# Minibinder design against a gammaproteobacterial thioredoxin-like fold protein

The target was a thioredoxin-like fold domain-containing protein from Gammaproteobacteria.

Target sequence: MAFITMVKKLGRDGQPCAKCRDVEARMRREGLFEQIDRVVVAQEGDLDSEGMRLAQIYQVERAPFFLVADSNGDVQIYTVYFKLLREVLRPAETKRSIPPGPLFNPSLVN

Starting binder sequence: MKLKEIIEILEEIIDRLDYELIINSPKGMPINIGGVIFPEENYKYLYRVLERLEEILEELKKIAQ

Predicted starting complex, target first:
């Protein structure tokens, strides 16, 4: 049972950053947004906003990012949406369905 | 070029590819349905590329510690 916090950045005009907006829209279309337990704002120009404080604590410079806490209190940080999807939001679907392709040749990794 | 700079460049590449997939890959794309033809297979390939870049980034960060 993971507790998922999404941190989104708002510009000085009060608008979310483009990636923040598009990630949330995609999660809603895919029916995944209900897995987000909490949404926190990092307000540009306000270092005391909760999202800016979290970004400083976890040394994150990109938005949106996600904090995934397990029952032991260990926190994993996700800045890559498709990693969050693969490891947290839909882990069974993505791991089972992708057979090895040419790009998974071990010689290309090494 | 220093390892920290390499890590920063890779983070930017990963962030950009992630975002392009968010906006360009098919909405509601069925992961397990053999659909057809072309756009689905291309995006499966790009998802694999992204995953490999993420793995490389994590290994570089371990070295930089």
């Amino acid at each position: 049972m993971a507790f998922i916090t999404m941190v989104k950045k708002l510009g000085r005009d009060g608008q979310p950053c483009a990636k923040c907006r598009d990630v949330e829209a995609r999660m809603r279309r895919e029916g995944l947004f209900e897995q987000i337990d909490r949404v926190v704002v990092a307000q540009e120009g306000d270092l005391d906003s909760e999202g800016m404080r979290l970004a400083q604590i976890y040394q994150v410079e990109r938005a949106p990012f996600f904090l995934v806490a397990d029952s032991n209190g260990d926190v994993q940080i996700y800045t890559v949406y498709f990693k969050l999807l693969r490891e947290v939001l839909r882990p069974a679907e993505t791991k089972r369905s992708i057979p090895p392709g040419p790009l998974f040749n071990p010689s290309l990794v090494n | 070029m220093k390892l920290k700079e390499i890590i920063e460049i890779l983070e930017e590449i990963i962030d950009r590819l992630d975002y392009e997939l968010i906006i360009n890959s098919p909405k509601g794309m069925p992961i397990n349905i053999g659909g057809v033809i072309f756009p689905e297979e291309n995006y499966k390939y790009l998802y694999r590329v992204l995953e490999r870049l993420e793995e490389i980034l994590e290994e570089l960060k371990k070295i930089a510690q």

All structures and changes in binding described here were predicted by computation, not measured.

## The first helix and its neighbors

Relative to the starting design, changing the binder's aspartate 15 to asparagine and glutamate 40 to proline was predicted to favor complex formation. On the first helix, Asn15 traded salt bridges with target Lys19 and Arg62 for a hydrogen bond to Lys19, while still resting against Arg62. Position 40, on the second helix, made no lasting contact. Target Arg26 gained packing from binder Pro26 but lost a hydrogen bond to Ser25. These contacts did not clearly explain the gain, and both changes were carried forward.

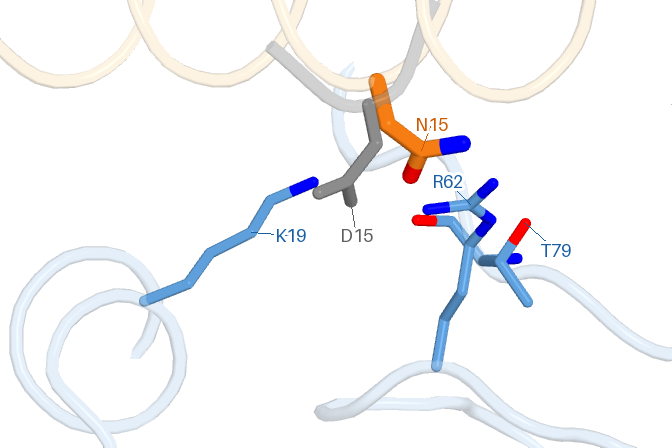
Aspartate 15 to asparagine, with the old side chain gray, the new one orange, and target Lys19, Arg62 and Thr79 blue. Dashes in these pictures mark polar contacts in a single prediction; some don't hold up in repeat predictions, and the text doesn't count them.

A mutant with leucine 21 to glutamine, isoleucine 22 to glutamate and tyrosine 47 to glycine was predicted to fall far below the running best. It could not be placed reliably. All three original residues had packed against target Phe82, so the changes probably stripped nonpolar cover from that ring, while also bringing a negative charge toward target Asp22.

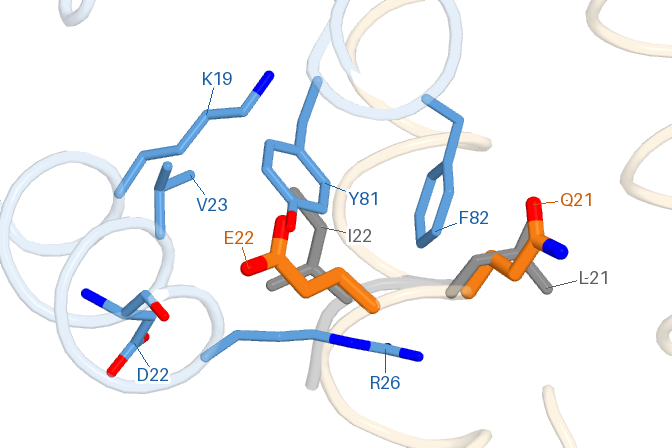
Isoleucine 22 to glutamate and leucine 21 to glutamine, laid onto the earlier pose near target Asp22, Arg26 and Phe82.

Under tyrosine 19 to methionine, tyrosine 45 to arginine and arginine 52 to valine, predicted affinity dropped steeply. Met19 still lay against target Lys19 but lacked tyrosine's hydrogen bond to target Asp22. Arg45 gave up packing on target Phe104, though Val52 reached that residue and Ile98. Either loss may have contributed.

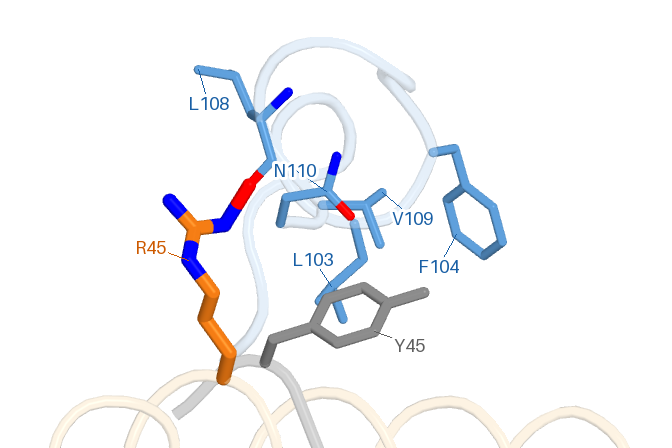
Tyrosine 45 to arginine, with target Leu103 and Phe104.

## The second helix and the target's basic residues

Arginine 48 to methionine with glutamate 54 to aspartate was computed to be strongly unfavorable for binding. Position 48 lost touch with target Ile98, and the shorter Asp54 formed a salt bridge with target Lys83 instead of Arg86. The whole binder shifted, making the cause hard to locate.

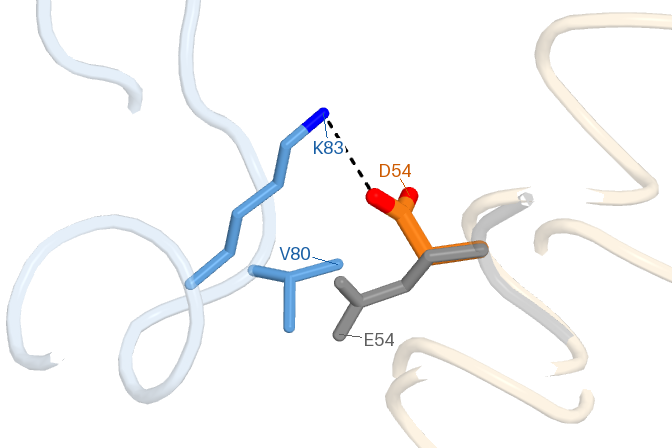
Glutamate 54 to aspartate near target Val80 and Lys83, with the old binder laid onto the new pose.

Modeled together, glutamate 11 to proline and tyrosine 19 to phenylalanine appeared to impair binding severely. No dependable complex emerged. Glu11 had only grazed target Arg62, but proline lacks the backbone NH that a helix needs. Phenylalanine also removed the hydroxyl suited to bonding with target Asp22.

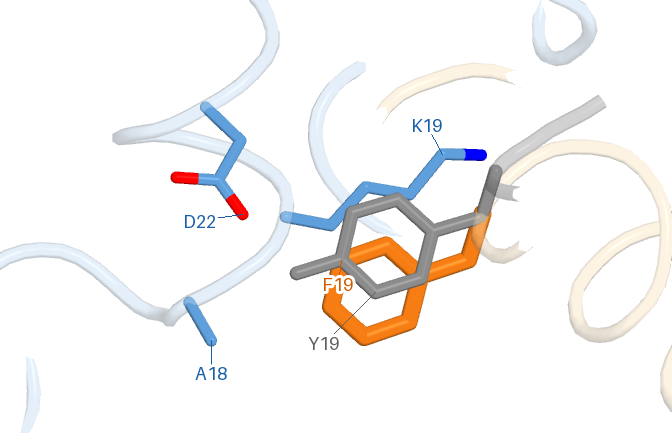
Tyrosine 19 to phenylalanine, with target Ala18, Lys19 and Asp22.

Relative to the running best, leucine 21 to phenylalanine, glutamate 51 to serine and glutamate 58 to asparagine were predicted to disfavor complex formation strongly. The binder's placement became uncertain. The glutamates had paired with target Arg86 and Lys83 respectively, which neutral replacements could not do as salt bridges. A larger ring at position 21 may also have crowded target Phe82.

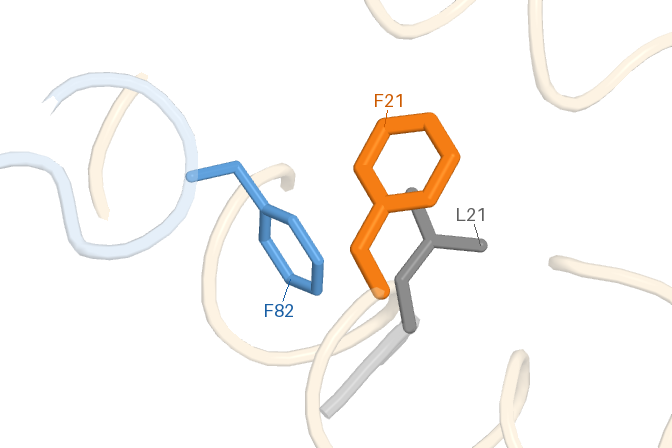
Leucine 21 to phenylalanine, with target Phe82.

## Around target Arg62 and the Val80–Phe82 backbone

The prediction placed glutamate 12 to leucine, valine 49 to phenylalanine and arginine 52 to alanine below the running best. Leu12 packed against target Arg62 where glutamate had formed a salt bridge. Positions 49 and 52 lost contact with target Leu103, and the binder moved. Nonpolar packing may have been a poor substitute for the charge pair.

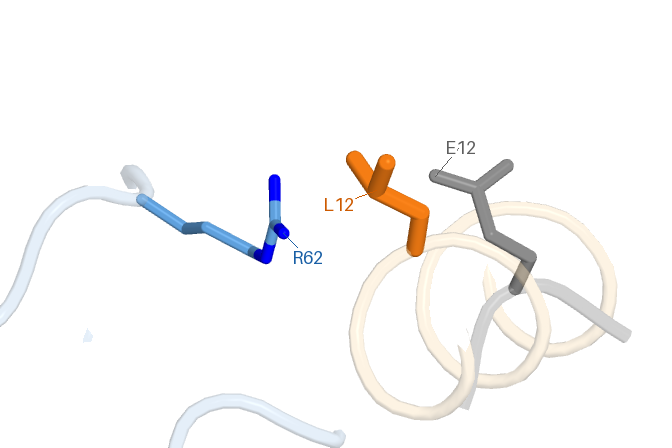
Glutamate 12 to leucine, with target Arg62.

With aspartate 18 to arginine, isoleucine 22 to tyrosine and valine 49 to isoleucine, modeled affinity fell sharply. No binding position was convincing. Binder Asp18 had paired with target Lys19 and hydrogen-bonded to the backbone of target Tyr81 and Phe82. Arginine likely repelled the lysine and could not replace a carboxylate as an acceptor, while Tyr22 added bulk at a well-packed spot.

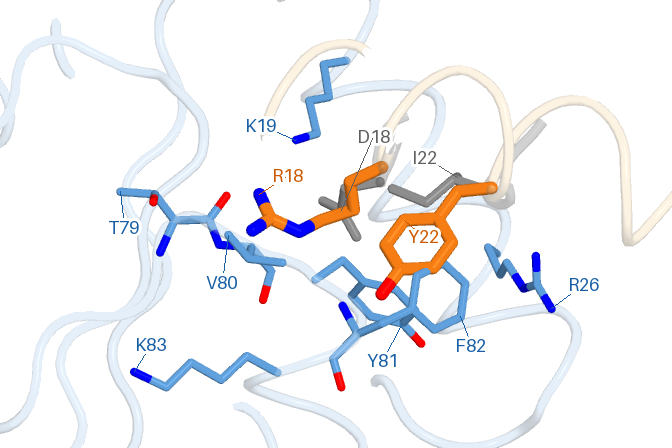
Isoleucine 22 to tyrosine and aspartate 18 to arginine, laid onto the earlier pose near target Lys19, Arg26, Tyr81 and Phe82.

Glutamate 8 to lysine, aspartate 18 to glutamate and glutamate 54 to threonine were together predicted to be favorable for binding. Lys8 formed a new salt bridge with target Glu61. Glu18 kept aspartate's polar bonds and added packing on target Lys19 and Phe82. Thr54 lay against target Val80 and Lys83. These gains apparently outweighed the loss of position 54's bridge to target Arg86 and of Ile22's packing on target Arg26. The mutant became the running best.

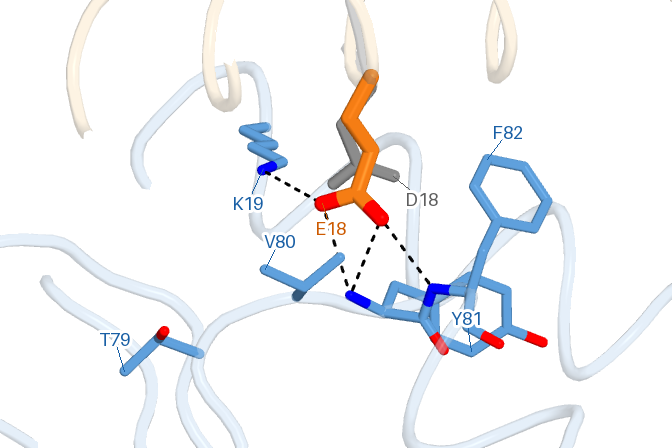
Aspartate 18 to glutamate, with target Lys19, Val80, Tyr81 and Phe82.

The next model, with glutamate 18 to isoleucine and threonine 54 to phenylalanine, appeared to bind far more weakly. It gave no trustworthy arrangement. Isoleucine could neither pair with target Lys19 nor satisfy the backbone of target Tyr81 and Phe82, and Phe54 may have been too large beside target Val80.

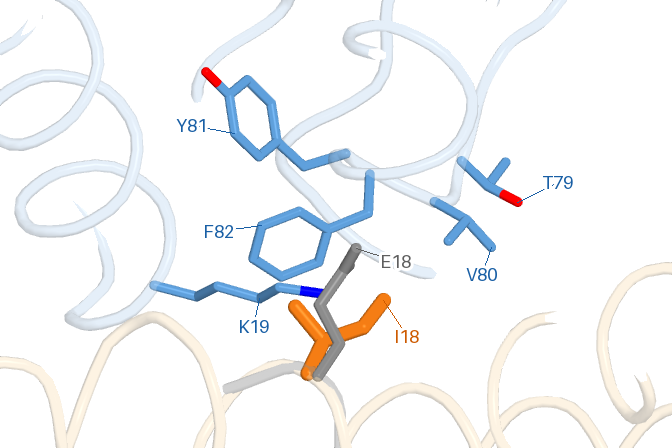
Glutamate 18 to isoleucine, laid onto the earlier pose near target Lys19, Tyr81 and Phe82.

## Charge pairs on both helices

Against the running best, glutamate 12 to isoleucine, arginine 48 to histidine and glutamate 51 to isoleucine seemed in the prediction to disfavor the complex heavily. The binding mode was unresolved. Arg48 had leaned on target Ile98, but the likelier cost was removing the acidic partners of target Arg62 and Arg86 at once.

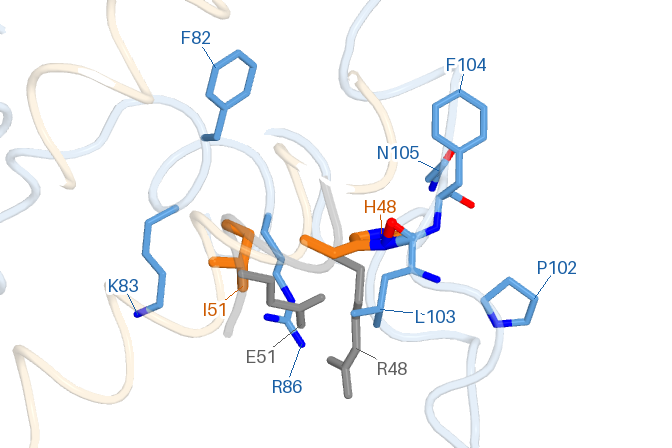
Arginine 48 to histidine and glutamate 51 to isoleucine, with target Phe82, Arg86 and Leu103.

Glutamate 12 to isoleucine with glutamate 18 to aspartate was predicted to rank below the running best. Ile12 only brushed target Arg62. Asp18 kept the salt bridge and backbone bonds but packed less widely. Binder Thr54 left target Val80, while Ile22 regained target Arg26. The missing bridge to Arg62 was a plausible cause, though not an isolated one.

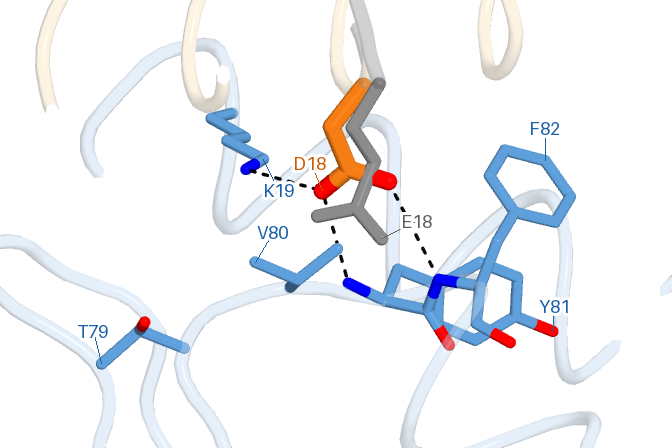
Glutamate 18 to aspartate, with target Lys19, Val80, Tyr81 and Phe82.

Under glutamate 12 to leucine and glutamate 58 to lysine, computed affinity moved far downward. The binder could not be docked with any certainty. Besides removing the partner of target Arg62, the mutant turned an attraction to target Lys83 into a probable repulsion.

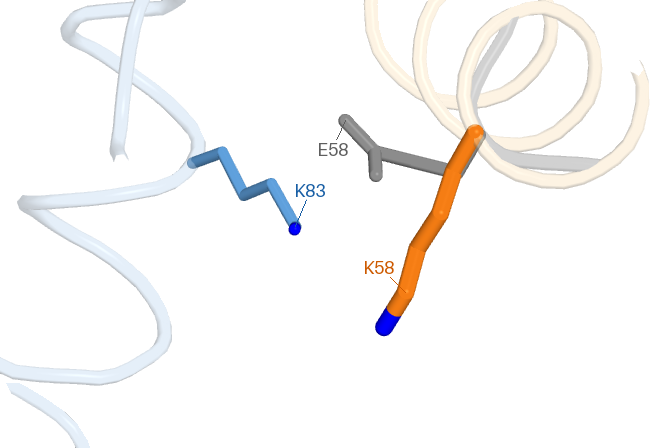
Glutamate 58 to lysine, laid onto the earlier pose near target Lys83.

## Binder positions 18 to 26 and target Arg26

Glutamate 12 to methionine, isoleucine 22 to alanine and tyrosine 45 to phenylalanine were predicted to be highly unfavorable for binding. No reliable complex was found. Alanine probably left a gap where isoleucine had met target Asp22, Val23 and Phe82. The acid facing target Arg62 was also gone, and the effect near target Asn105, which Tyr45 had touched, was unclear.

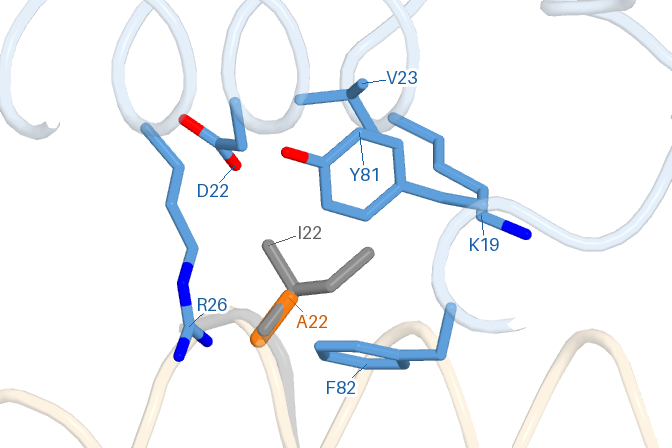
Isoleucine 22 to alanine, laid onto the earlier pose near target Asp22, Val23 and Phe82.

When modeled, glutamate 18 to aspartate, proline 26 to glutamate and lysine 44 to aspartate appeared to leave binding about unchanged. Asp18 again held its polar bonds. Binder Glu26 gained a salt bridge with target Arg29 but approached the like-charged target Glu30, so the two may have canceled. Position 44 lost a faint contact with target Ile98. Either acid seemed workable at position 18, and the running best was kept.

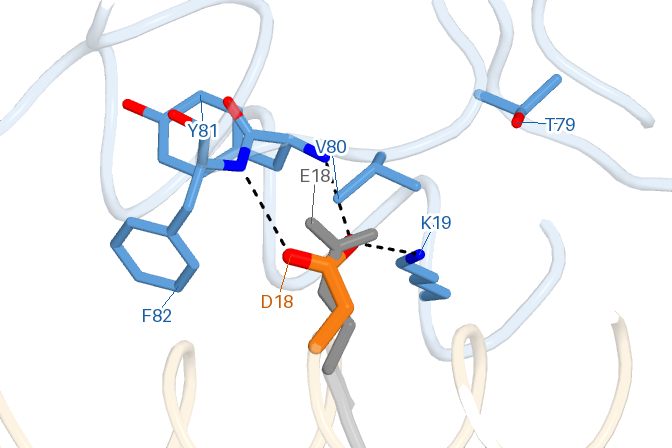
Glutamate 18 to aspartate, shown with target Lys19 and Thr79 through Phe82.

Relative to the running best, glutamate 18 to asparagine and leucine 21 to methionine were predicted to disfavor complex formation greatly. Placement was again doubtful. Leu21 had bonded to target Arg26 through its backbone, which methionine shares. Asparagine resembles the tolerated aspartate but is uncharged, suggesting that the charge beside target Lys19 mattered.

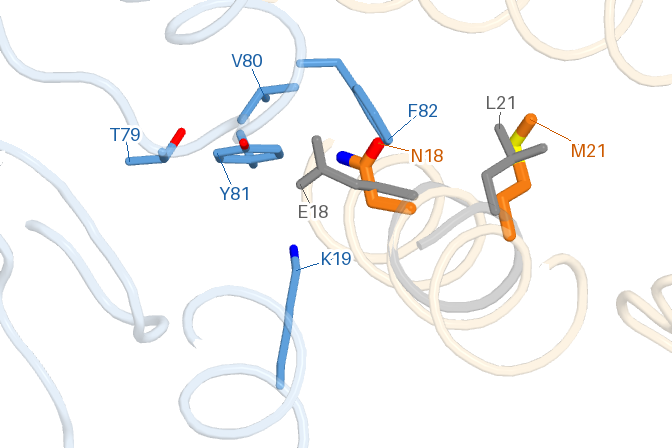
Glutamate 18 to asparagine and leucine 21 to methionine, laid onto the earlier pose near target Lys19, Tyr81 and Phe82.

The computation put glutamate 12 to tryptophan, leucine 21 to glutamine and valine 49 to tyrosine far below the running best. It yielded no credible fit. Tryptophan removed the salt bridge to target Arg62, glutamine made position 21 polar, and tyrosine added bulk near target Leu103. Their effects could not be separated.

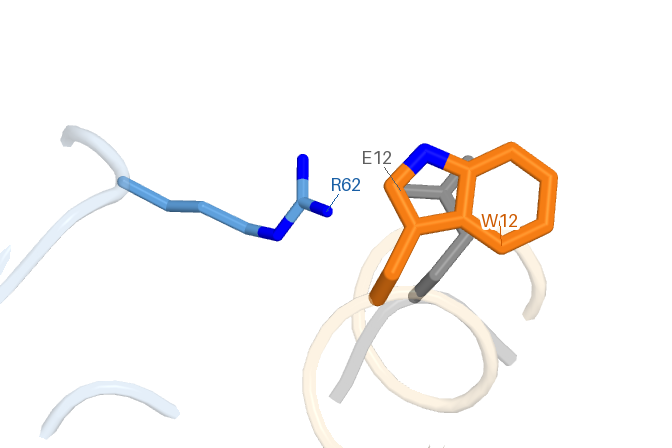
Glutamate 12 to tryptophan, laid onto the earlier pose near target Arg62.

With tyrosine 19 to aspartate, lysine 44 to arginine and leucine 50 to serine, predicted affinity declined greatly. Asp19 paired with target Lys19 but lost tyrosine's contacts with target Ala18 and Asp22. Ser50 scarcely reached target Phe82, and Arg44 made no lasting contact. The binder shifted, breaking the backbone bonds from Leu21 and Ile22 to target Arg26. One new salt bridge apparently could not replace the fit of the larger side chains.

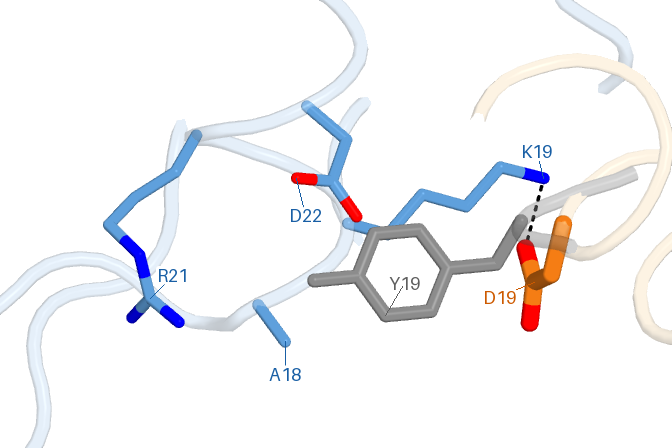
Tyrosine 19 to aspartate, with target Ala18, Lys19, Arg21 and Asp22.

Isoleucine 23 to valine, serine 25 to glutamate and arginine 48 to glutamate were predicted to be favorable for binding. Binder Val23 still packed against target Asp22, and Glu48 lost arginine's contact with target Ile98. Glu25 turned a glancing contact with target Arg26 into a salt bridge, the likeliest source of the gain. All three changes were kept.

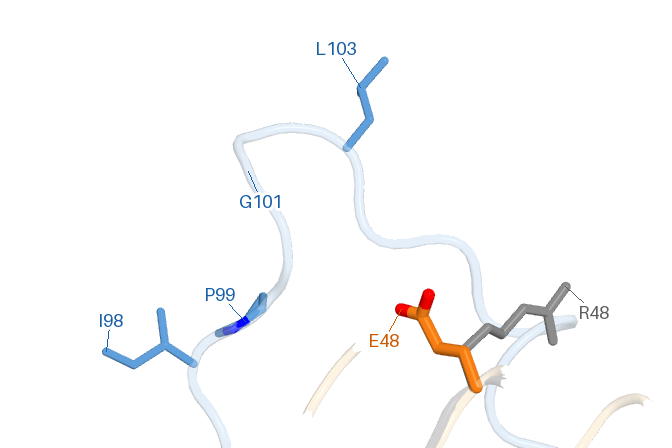
Arginine 48 to glutamate, with target Ile98, Pro99, Gly101 and Leu103.

## The interface as a whole

That last mutant was the best overall, with a confidently modeled interface and much better predicted binding than the start.

Final binder sequence: MKLKEIIKILEEIINRLEYELIVNEPKGMPINIGGVIFPPENYKYLYEVLERLTEILEELKKIAQ

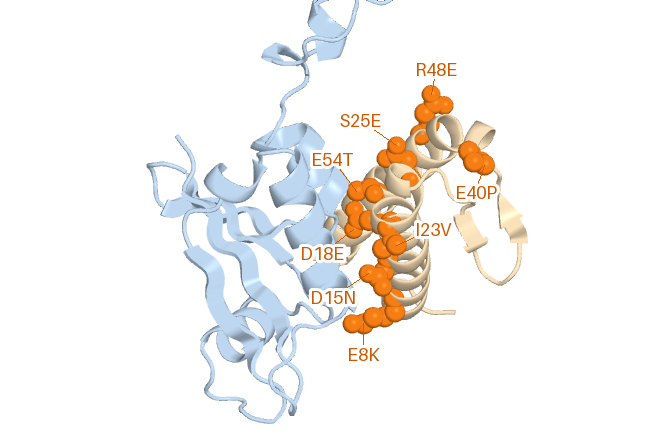
The final complex, with the target pale blue, the binder pale orange, and side chains that differ from the start as orange spheres.

Every mutant combined changes, so preferences at single positions remain inferences. The predictions favored an acid at binder position 18, bridging target Lys19 and the backbone of Tyr81 and Phe82. Around it they favored binder Tyr19 bonding to target Asp22, and Leu21, Ile22, Tyr47 and Leu50 near target Phe82, with the backbone at 21 and 22 engaging target Arg26.

Farther out, they favored complementary charges: binder Lys8 for target Glu61, Glu25 for Arg26, Glu51 for Arg86 and Glu58 near Lys83. Every mutant replacing binder Glu12 fared worse, although its bridge to target Arg62 was not among the final contacts. Small neutral polar residues suited binder positions 15 and 54, and contact with the target's tail from Ile98 onward looked dispensable.

The predictions argued against neutral or positive residues at binder position 18, a positive charge facing target Lys83, proline at position 11, and replacing Tyr19 or the binder's packing residues around target Phe82.